Reshaping a nanobody against a Streptomyces phosphopantetheine-binding protein

The site on this Streptomyces phosphopantetheine-binding protein posed a mixed chemical problem. Its largely helical surface put exposed leucine and isoleucine side chains next to several acidic residues and some arginines. A binder had to cover the greasy parts without leaving charged groups cut off from both water and a partner.

The target sequence: MINASPVNHEPEQGVVMSQASAESSALERLLEVISDTLEMEVKDGSVSFLGLGGDSLAAIIVAETLREEGLIVEIGDIFSDMPLERVATALQAP

The starting nanobody (VHH): QVQLVESGGGLVQAGGTLKLSCAASGSISSFIVMAWYRQAPGKQRELVASISRSGSTFYADSVKGRFTISKDNAENTLYLRMNSLKPEDTAVYYCKAVERRGLYLERYWGQGTQVTVSS

This is the structural model for those sequences.
């Protein structure tokens, strides 16, 4: 049973997550990986990777880290002025 | 601790070719990304090319179409093939590797190899 949630106080389990909850989980994970990679605390999805000062190597690290977790994203979507909350909607399971 | 040792630099005429190597003291298959940087006299170190664990590559605009990054996991070696060299490619070239260690990224640098392109 696949059951994961950034809403850490869920009483449910084997239940399928709602689409809004899954999108919130994806954004939260993206922000965590970016925060770790850039060594800063990023909690606001309205900012962009370039706006945070991210460079192309950092974008590659983020994309590769997410890929290893089963989340696919184009490096060009990360390495851009696109708001991170929008990047998160482009994450794909393989 | 991972050690990176660059080789293959030297003096070459404009239009020439060089192939740089970066030998790692351990397995390179575990690095999330490896890269070549360069630093010309009086300038900041800049990214030239990178290759991820999955094989995705990136090139600086100034070298696209002339330089090719590659790696050989069996030989634990990163390469940079440089064609159509120009005097502005003159720099010390550095190998970089990045390893994810739990919540941290460990970053390793080589000592550099000099590339001089005469006009």
């Amino acid at each position: 049973m696949i059951n994961a949630s950034p809403v850490n106080h869920e009483p449910e389990q084997g239940v399928v997550m709602s689409q809004a909850s899954a999108e919130s989980s994806a954004l939260e994970r993206l922000l965590e990986v970016i925060s770790d990679t850039l060594e800063m605390e990023v909690k606001d999805g309205s900012v962009s990777f370039l706006g945070l000062g991210g460079d192309s190597l950092a974008a590659i690290i983020v994309a590769e880290t997410l890929r290893e977790e089963g989340l696919i994203v184009e490096i060009g979507d990360i390495f851009s002025d696109m708001p991170l909350e929008r990047v998160a909607t482009a994450l794909q399971a393989p | 601790q991972v050690q990176l040792v660059e080789s293959g630099g030297g003096l070459v005429q404009a239009g020439g070719t060089l192939k740089l190597s970066c030998a790692a003291s351990g397995s390179i298959s575990s690095f999330i990304v490896m890269a070549w940087y360069r630093q010309a006299p009086g300038k900041q170190r800049e990214l030239v090319a990178s290759i991820s664990r999955s094989g995705s590559t990136f090139y600086a605009d100034s070298v696209k179409g002339r330089f090719t990054i590659s790696k050989d996991n069996a030989e634990n070696t990163l390469y940079l093939r440089m064609n159509s060299l120009k005097p502005e490619d003159t720099a010390v070239y550095y190998c970089k590797a990045v390893e994810r260690r739990g919540l941290y990224l460990e970053r390793y640098w080589g000592q550099g190899t000099q590339v001089t392109v005469s006009s």

Numbering runs sequentially along each chain and follows no antibody scheme. Every structure and binding effect described here was computed, and none was measured. Each design was made from the best one so far, which I call the template, and compared with it.

With Val98Glu in the binder's CDR3, the hold on the target was predicted to loosen. The valine had rested against the target's Ile61, whereas the glutamate only grazed Leu57 and Ile61. Neither hydrocarbon side chain has anything to offer a carboxylate, so the substitution probably gave up useful packing for a poorly placed charge. The starting sequence remained the template.

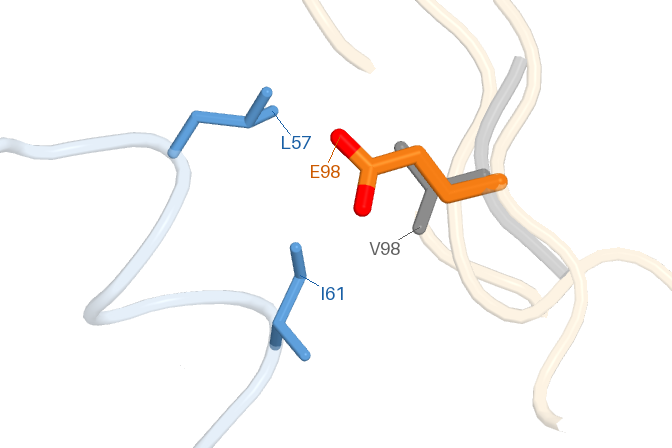
Val98Glu near the target's Leu57 and Ile61, with the old side chain in gray, the new one in orange and target residues in blue. Throughout, dashed lines are the polar contacts of just the one model drawn; a bond that most other predictions lack is treated as absent in the text.

Two changes were made together, Ile32Arg and Leu103Gly, and the predicted outcome was a steep decline in binding. In the template, Ile32 of CDR1 lay against the target's Ile61, Glu64 and Thr65, while Leu103 of CDR3 merely brushed Asp36. The variant could not be placed reliably on the target and was dropped. Ile32 had more packing to lose, but the pair could not be separated.

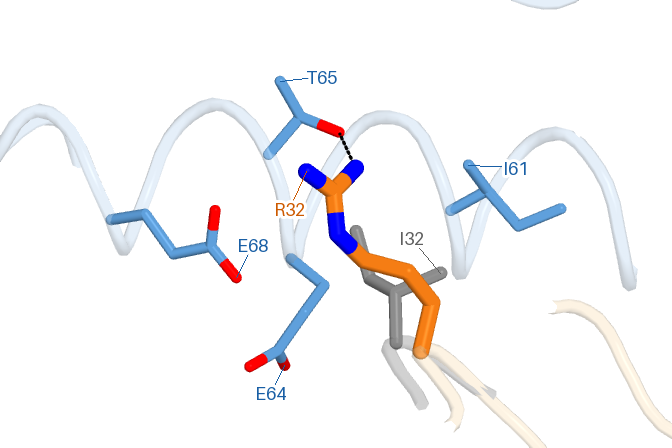
Ile32Arg with the target's Ile61, Glu64, Thr65 and Glu68.

The short version for Arg53Glu was that binding would likely be worse. This CDR2 arginine had formed a salt bridge with the target's Glu68, and the glutamate instead put a negative charge close to both Glu64 and Glu68. Trading attraction for repulsion plausibly outweighed the new packing between the binder's Val33 and the target's Ile60. Arg53 stayed.

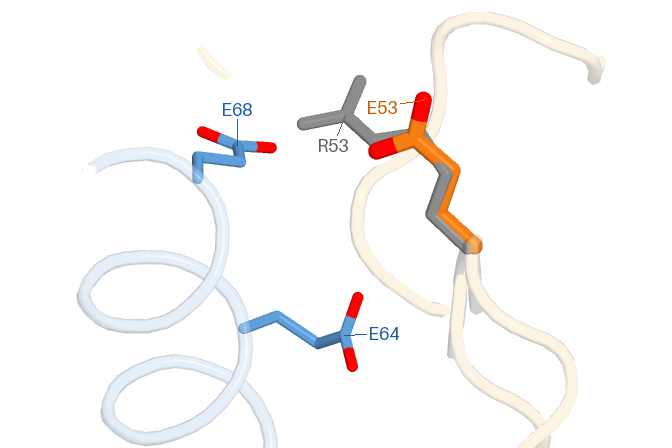
Arg53Glu beside the target's Glu64 and Glu68.

Predicted affinity following Lys96Trp and Arg107Leu, both in CDR3, fell far below the template's. Lys96 had leaned on the target's Leu57, and Arg107 had paired with Glu39 in a target loop. No trustworthy complex emerged for the variant, so neither substitution was kept. A bulky indole may have crowded the interface, and leucine cannot form a salt bridge, but the share of each was unknown.

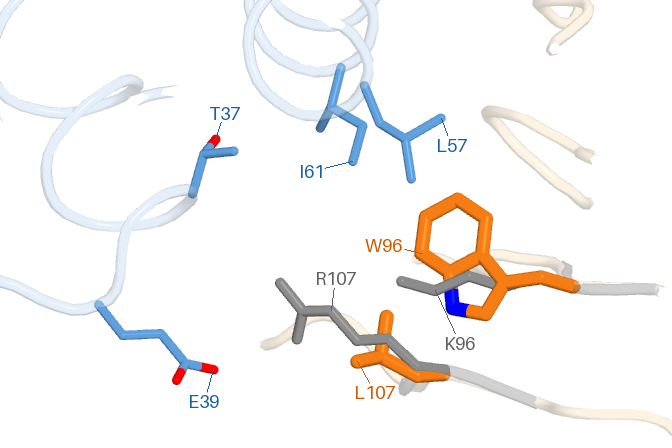
Lys96Trp and Arg107Leu laid onto the template's pose, with the target's Thr37, Glu39, Leu57 and Ile61.

When Ile32Arg was combined with Ser52Thr, the modelled grip weakened drastically. Ile32 had covered the target's Ile61, Glu64 and Thr65, and Ser52 of CDR2 had sat against Glu64. Again the binding orientation was uncertain, and the template stood. Both designs containing Arg32 had now behaved this way, which cast suspicion on a long, charged side chain there, although it was never tested alone.

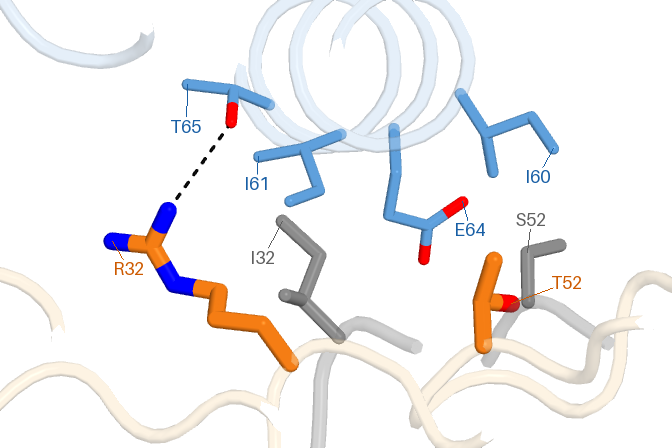
Ile32Arg and Ser52Thr with the target's Ile60, Ile61, Glu64 and Thr65.

Another design carried Lys96Glu, and the computed outcome was essentially no change. The lysine had packed against the target's Leu57, which the glutamate hardly reached. Elsewhere, the binder's Arg100 gained a hydrogen bond to the target's Thr37, and its Arg107 lost the salt bridge to Glu39. Either these shifts offset one another or they mattered little, and a positive charge at position 96 appeared dispensable. The template kept its lysine.

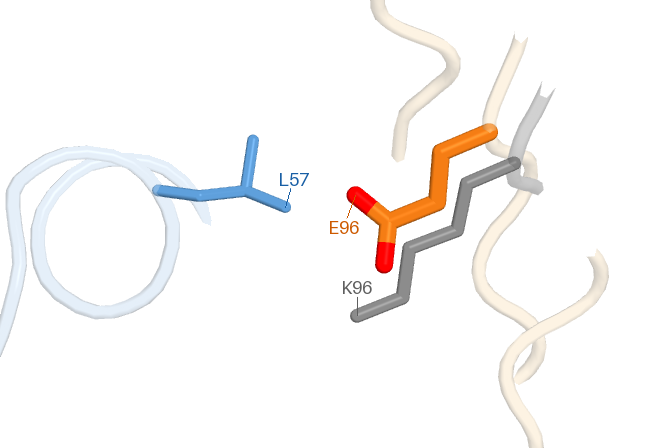
Lys96Glu next to the target's Leu57.

For Arg100His in CDR3, the likely result was much the same binding. Arginine had both packed against the target's Thr65 and hydrogen-bonded to it. Histidine kept the hydrogen bond without the packing, and the binder's Leu105 slipped off the target's Ile61. A shorter polar side chain seemed adequate here, but it brought no advantage and was not adopted.

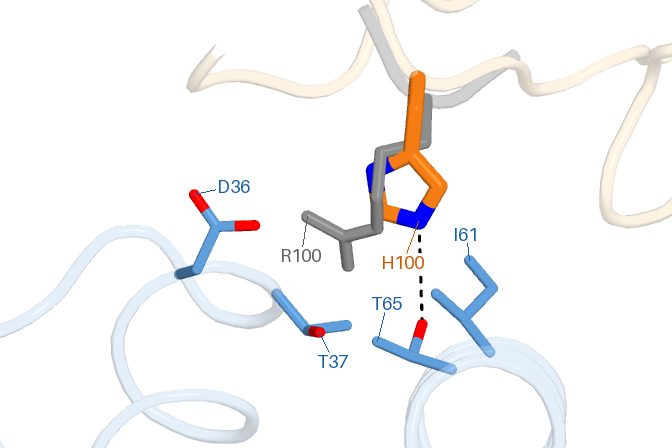
Arg100His with the target's Asp36, Thr37, Ile61 and Thr65.

Affinity after Val33Leu in CDR1 was expected to drop sharply. The valine had nestled against the target's Leu57 and Ile61, and the leucine variant yielded no dependable bound structure. Leucine is also hydrophobic, so shape was the likelier problem. It reaches farther and branches one carbon later, which a snug site may not accommodate. Val33 was retained.

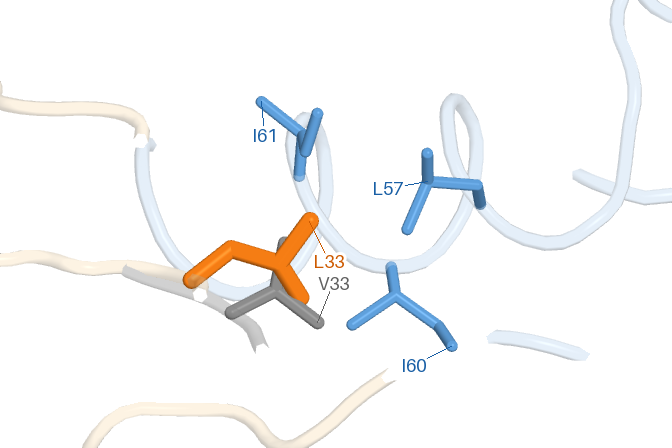
Val33Leu with the target's Leu57, Ile60 and Ile61.

Provided Leu105Phe was present in CDR3, the hold on the target was predicted to tighten. Leucine had packed on the target's Thr37 and Ile61, and phenylalanine kept both while extending to Asp36. The broad ring probably covered this surface more fully. The binder's framework residue Leu47 also settled on the target's Leu57, and its Arg100 exchanged the hydrogen bond to Thr65 for a salt bridge with Glu69, so some of the benefit may have been indirect. This design became the template.

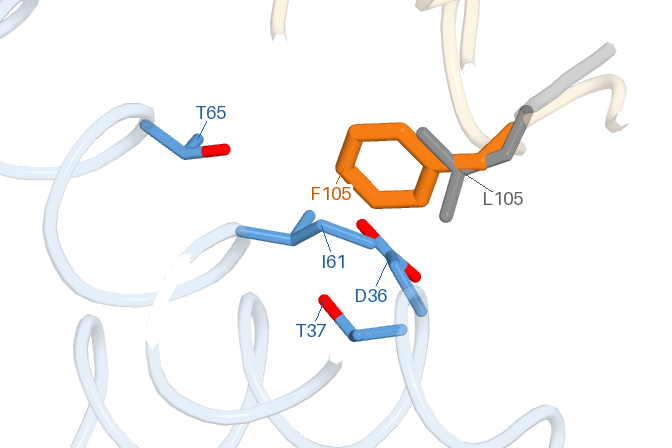
Leu105Phe with the target's Asp36, Thr37, Ile61 and Thr65.

CDR2 then received Arg53Lys and Ser54Arg, and the modelled result was a severe loss of binding. Arg53 had been paired with the target's Glu68, and Ser54 had hydrogen-bonded to Glu64, partly through backbone. The variant found no convincing pose, so the new contacts were unknown. Lysine might have matched Glu68 less well, or the added arginine might have disturbed the loop. Adding positive charge near these acids was evidently not enough, and both substitutions were discarded.

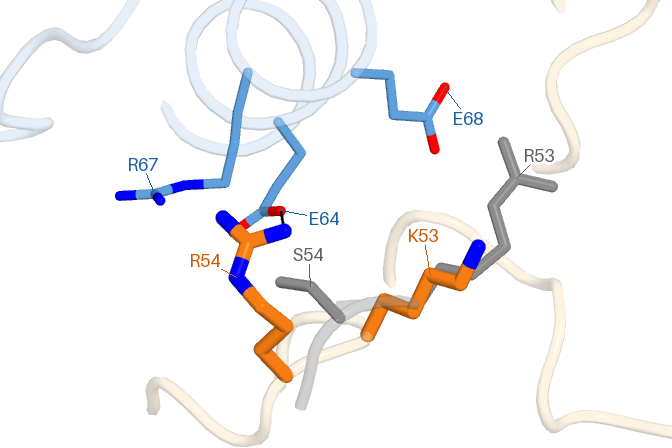
Arg53Lys and Ser54Arg with the target's Glu64, Arg67 and Glu68.

The verdict on Ser56Arg with Leu103Asn was likely better binding. The binder's Ser56, in CDR2, had made no lasting contact. Arginine reached the target's Glu64 to form a salt bridge and lay against Arg67, despite their like charges. Asn103 only skimmed the target's Asp36, as leucine had. Meanwhile the binder's Ser54 lost its hydrogen bonding to Glu64, and its Val33 came off Leu57. The most visible change was at position 56, but that did not establish which substitution helped. Both entered the template.

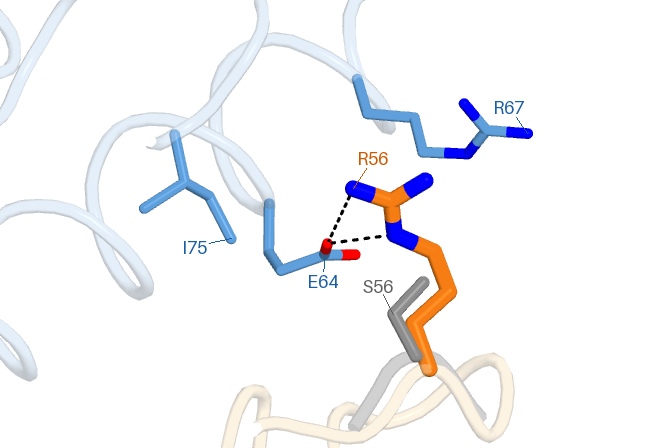
The binder's Ser56Arg with the target's Glu64, Arg67 and Ile75.

Relative to that template, Ser50Asp in CDR2 lowered the computed affinity greatly. The serine had been in only glancing contact with the target's Leu57 and Ile60, while aspartate pressed against Leu57. The binder's framework residues Tyr37 and Leu47 both lost that leucine, and its Arg56 lost the salt bridge to Glu64. There were gains too, with the binder's Val33 back on Leu57, Ser54 bonded to Glu64 and Arg56 against Ile75. They apparently could not pay for stripping water from a carboxylate on a hydrophobic patch. Ser50 stayed.

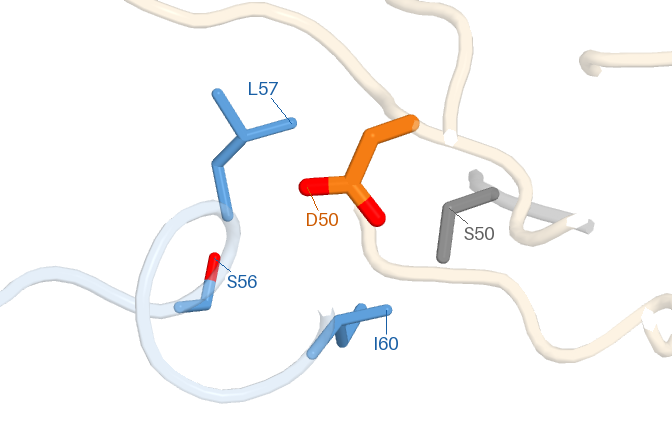
Ser50Asp with the target's Ser56, Leu57 and Ile60.

With Ser52Val in place, the binder was expected to hold on more tightly. In the current template, serine both packed on the target's Glu64 and hydrogen-bonded to it, and valine kept only the packing. The binder's Val33 regained Leu57 and its Phe58 reached Ile75, while its Arg56 stopped leaning on Arg67. A compact nonpolar group may have seated the loop better, and a hydrogen bond that competes with water can be cheap to lose. Val52 was carried forward.

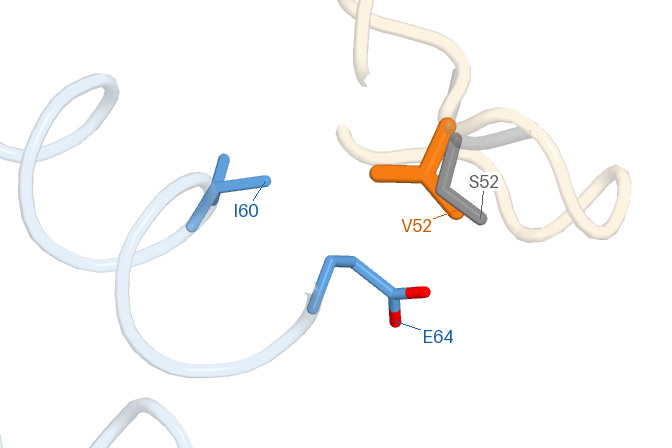
Ser52Val with the target's Ile60 and Glu64.

The binder was next given Arg56Gln, and predicted binding was about unchanged. Arginine had bridged to the target's Glu64 while sitting close to the positive Arg67, whereas glutamine made no persistent contact. Attraction and repulsion may have roughly cancelled. This was also a reason not to credit the earlier gain from Ser56Arg and Leu103Asn simply to that salt bridge. The template kept Arg56.

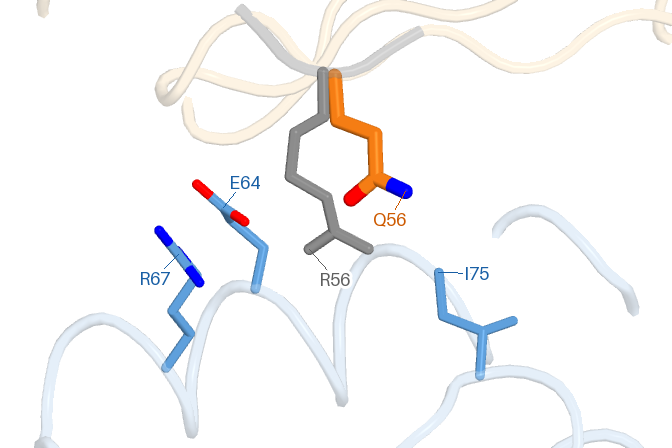
The binder's Arg56Gln with the target's Glu64, Arg67 and Ile75.

In brief, Val52Phe meant that binding would likely be far worse. Valine had fitted against the target's Glu64, but with phenylalanine the binder could not be positioned with any confidence. Since serine had been accommodated and valine preferred, the simplest inference was that the ring exceeded the available space. Val52 remained.

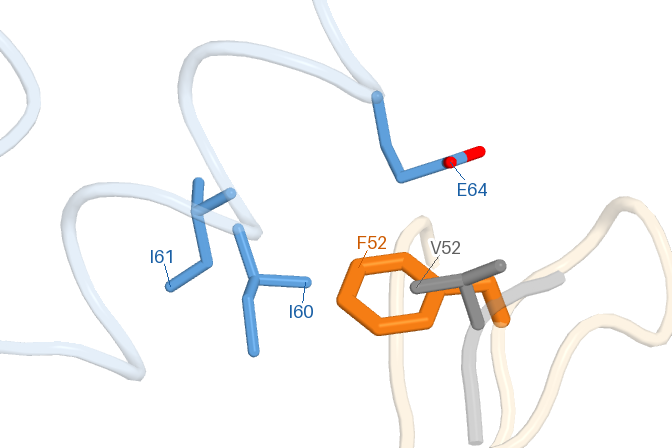
Val52Phe with the target's Ile60, Ile61 and Glu64.

Modelled affinity following Asn103Gly and Arg107His was roughly maintained. Glycine, like asparagine, made only marginal contact with the target's Asp36. Arg107 had provided a salt bridge to Glu39 and a hydrogen bond to the backbone of Thr37, while histidine just brushed Ile61. The binder's Arg56 resumed packing on the target's Arg67. The contacts did not explain why these losses cost so little, but Arg107 looked replaceable, at least alongside Gly103. The template was left as it was.

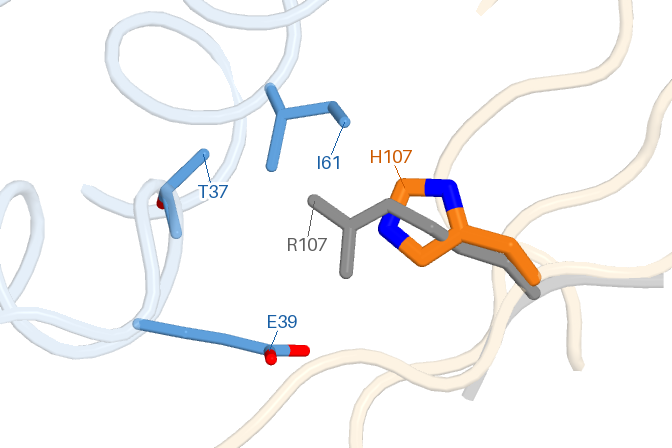
Arg107His with the target's Thr37, Glu39 and Ile61.

Once Arg53Met was introduced, the predicted hold loosened. The salt bridge to the target's Glu68 disappeared, and methionine scarcely met Glu64 or Glu68. Unlike the earlier glutamate, it brought no repelling charge, which suggested that the arginine's pairing was valuable in itself. Arg53 was kept.

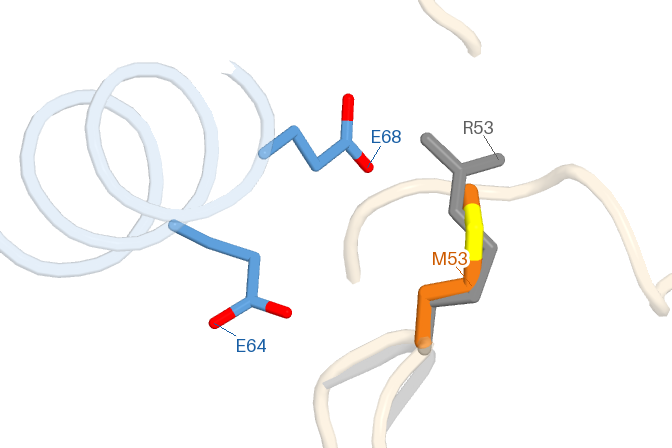
Arg53Met with the target's Glu64 and Glu68.

The best design overall carried Ser52Val, Ser56Arg, Leu103Asn and Leu105Phe. It was predicted to bind far better than the starting nanobody, and its interface was modelled with confidence.

Its sequence: QVQLVESGGGLVQAGGTLKLSCAASGSISSFIVMAWYRQAPGKQRELVASIVRSGRTFYADSVKGRFTISKDNAENTLYLRMNSLKPEDTAVYYCKAVERRGNYFERYWGQGTQVTVSS

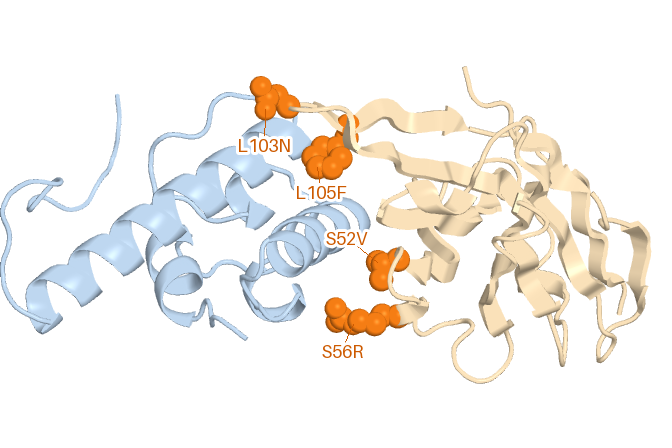
The final complex, with the target in pale blue, the binder in pale orange and the side chains that differ from the start as orange spheres.

The predictions favored a closely fitted, mostly nonpolar cover for the target's Leu57, Ile60 and Ile61. The binder supplied it through Val33 and Val98, with Tyr37 and Leu47 on Leu57, Phe58 on Ile60 and Ile75, and Ile32 alongside on Glu64 and Thr65. Size preferences were local, with an aromatic ring favored at binder position 105 and compact valines at 33 and 52. Among the charges, Arg53 facing the target's Glu68 had the clearest support, while binder positions 56, 96, 100, 103 and 107 each accepted an alternative with little predicted change. The things to avoid were carboxylates at binder positions 50 and 98, an acidic or nonpolar replacement for Arg53, larger side chains in place of Val33 or Val52 and, less certainly, arginine at 32.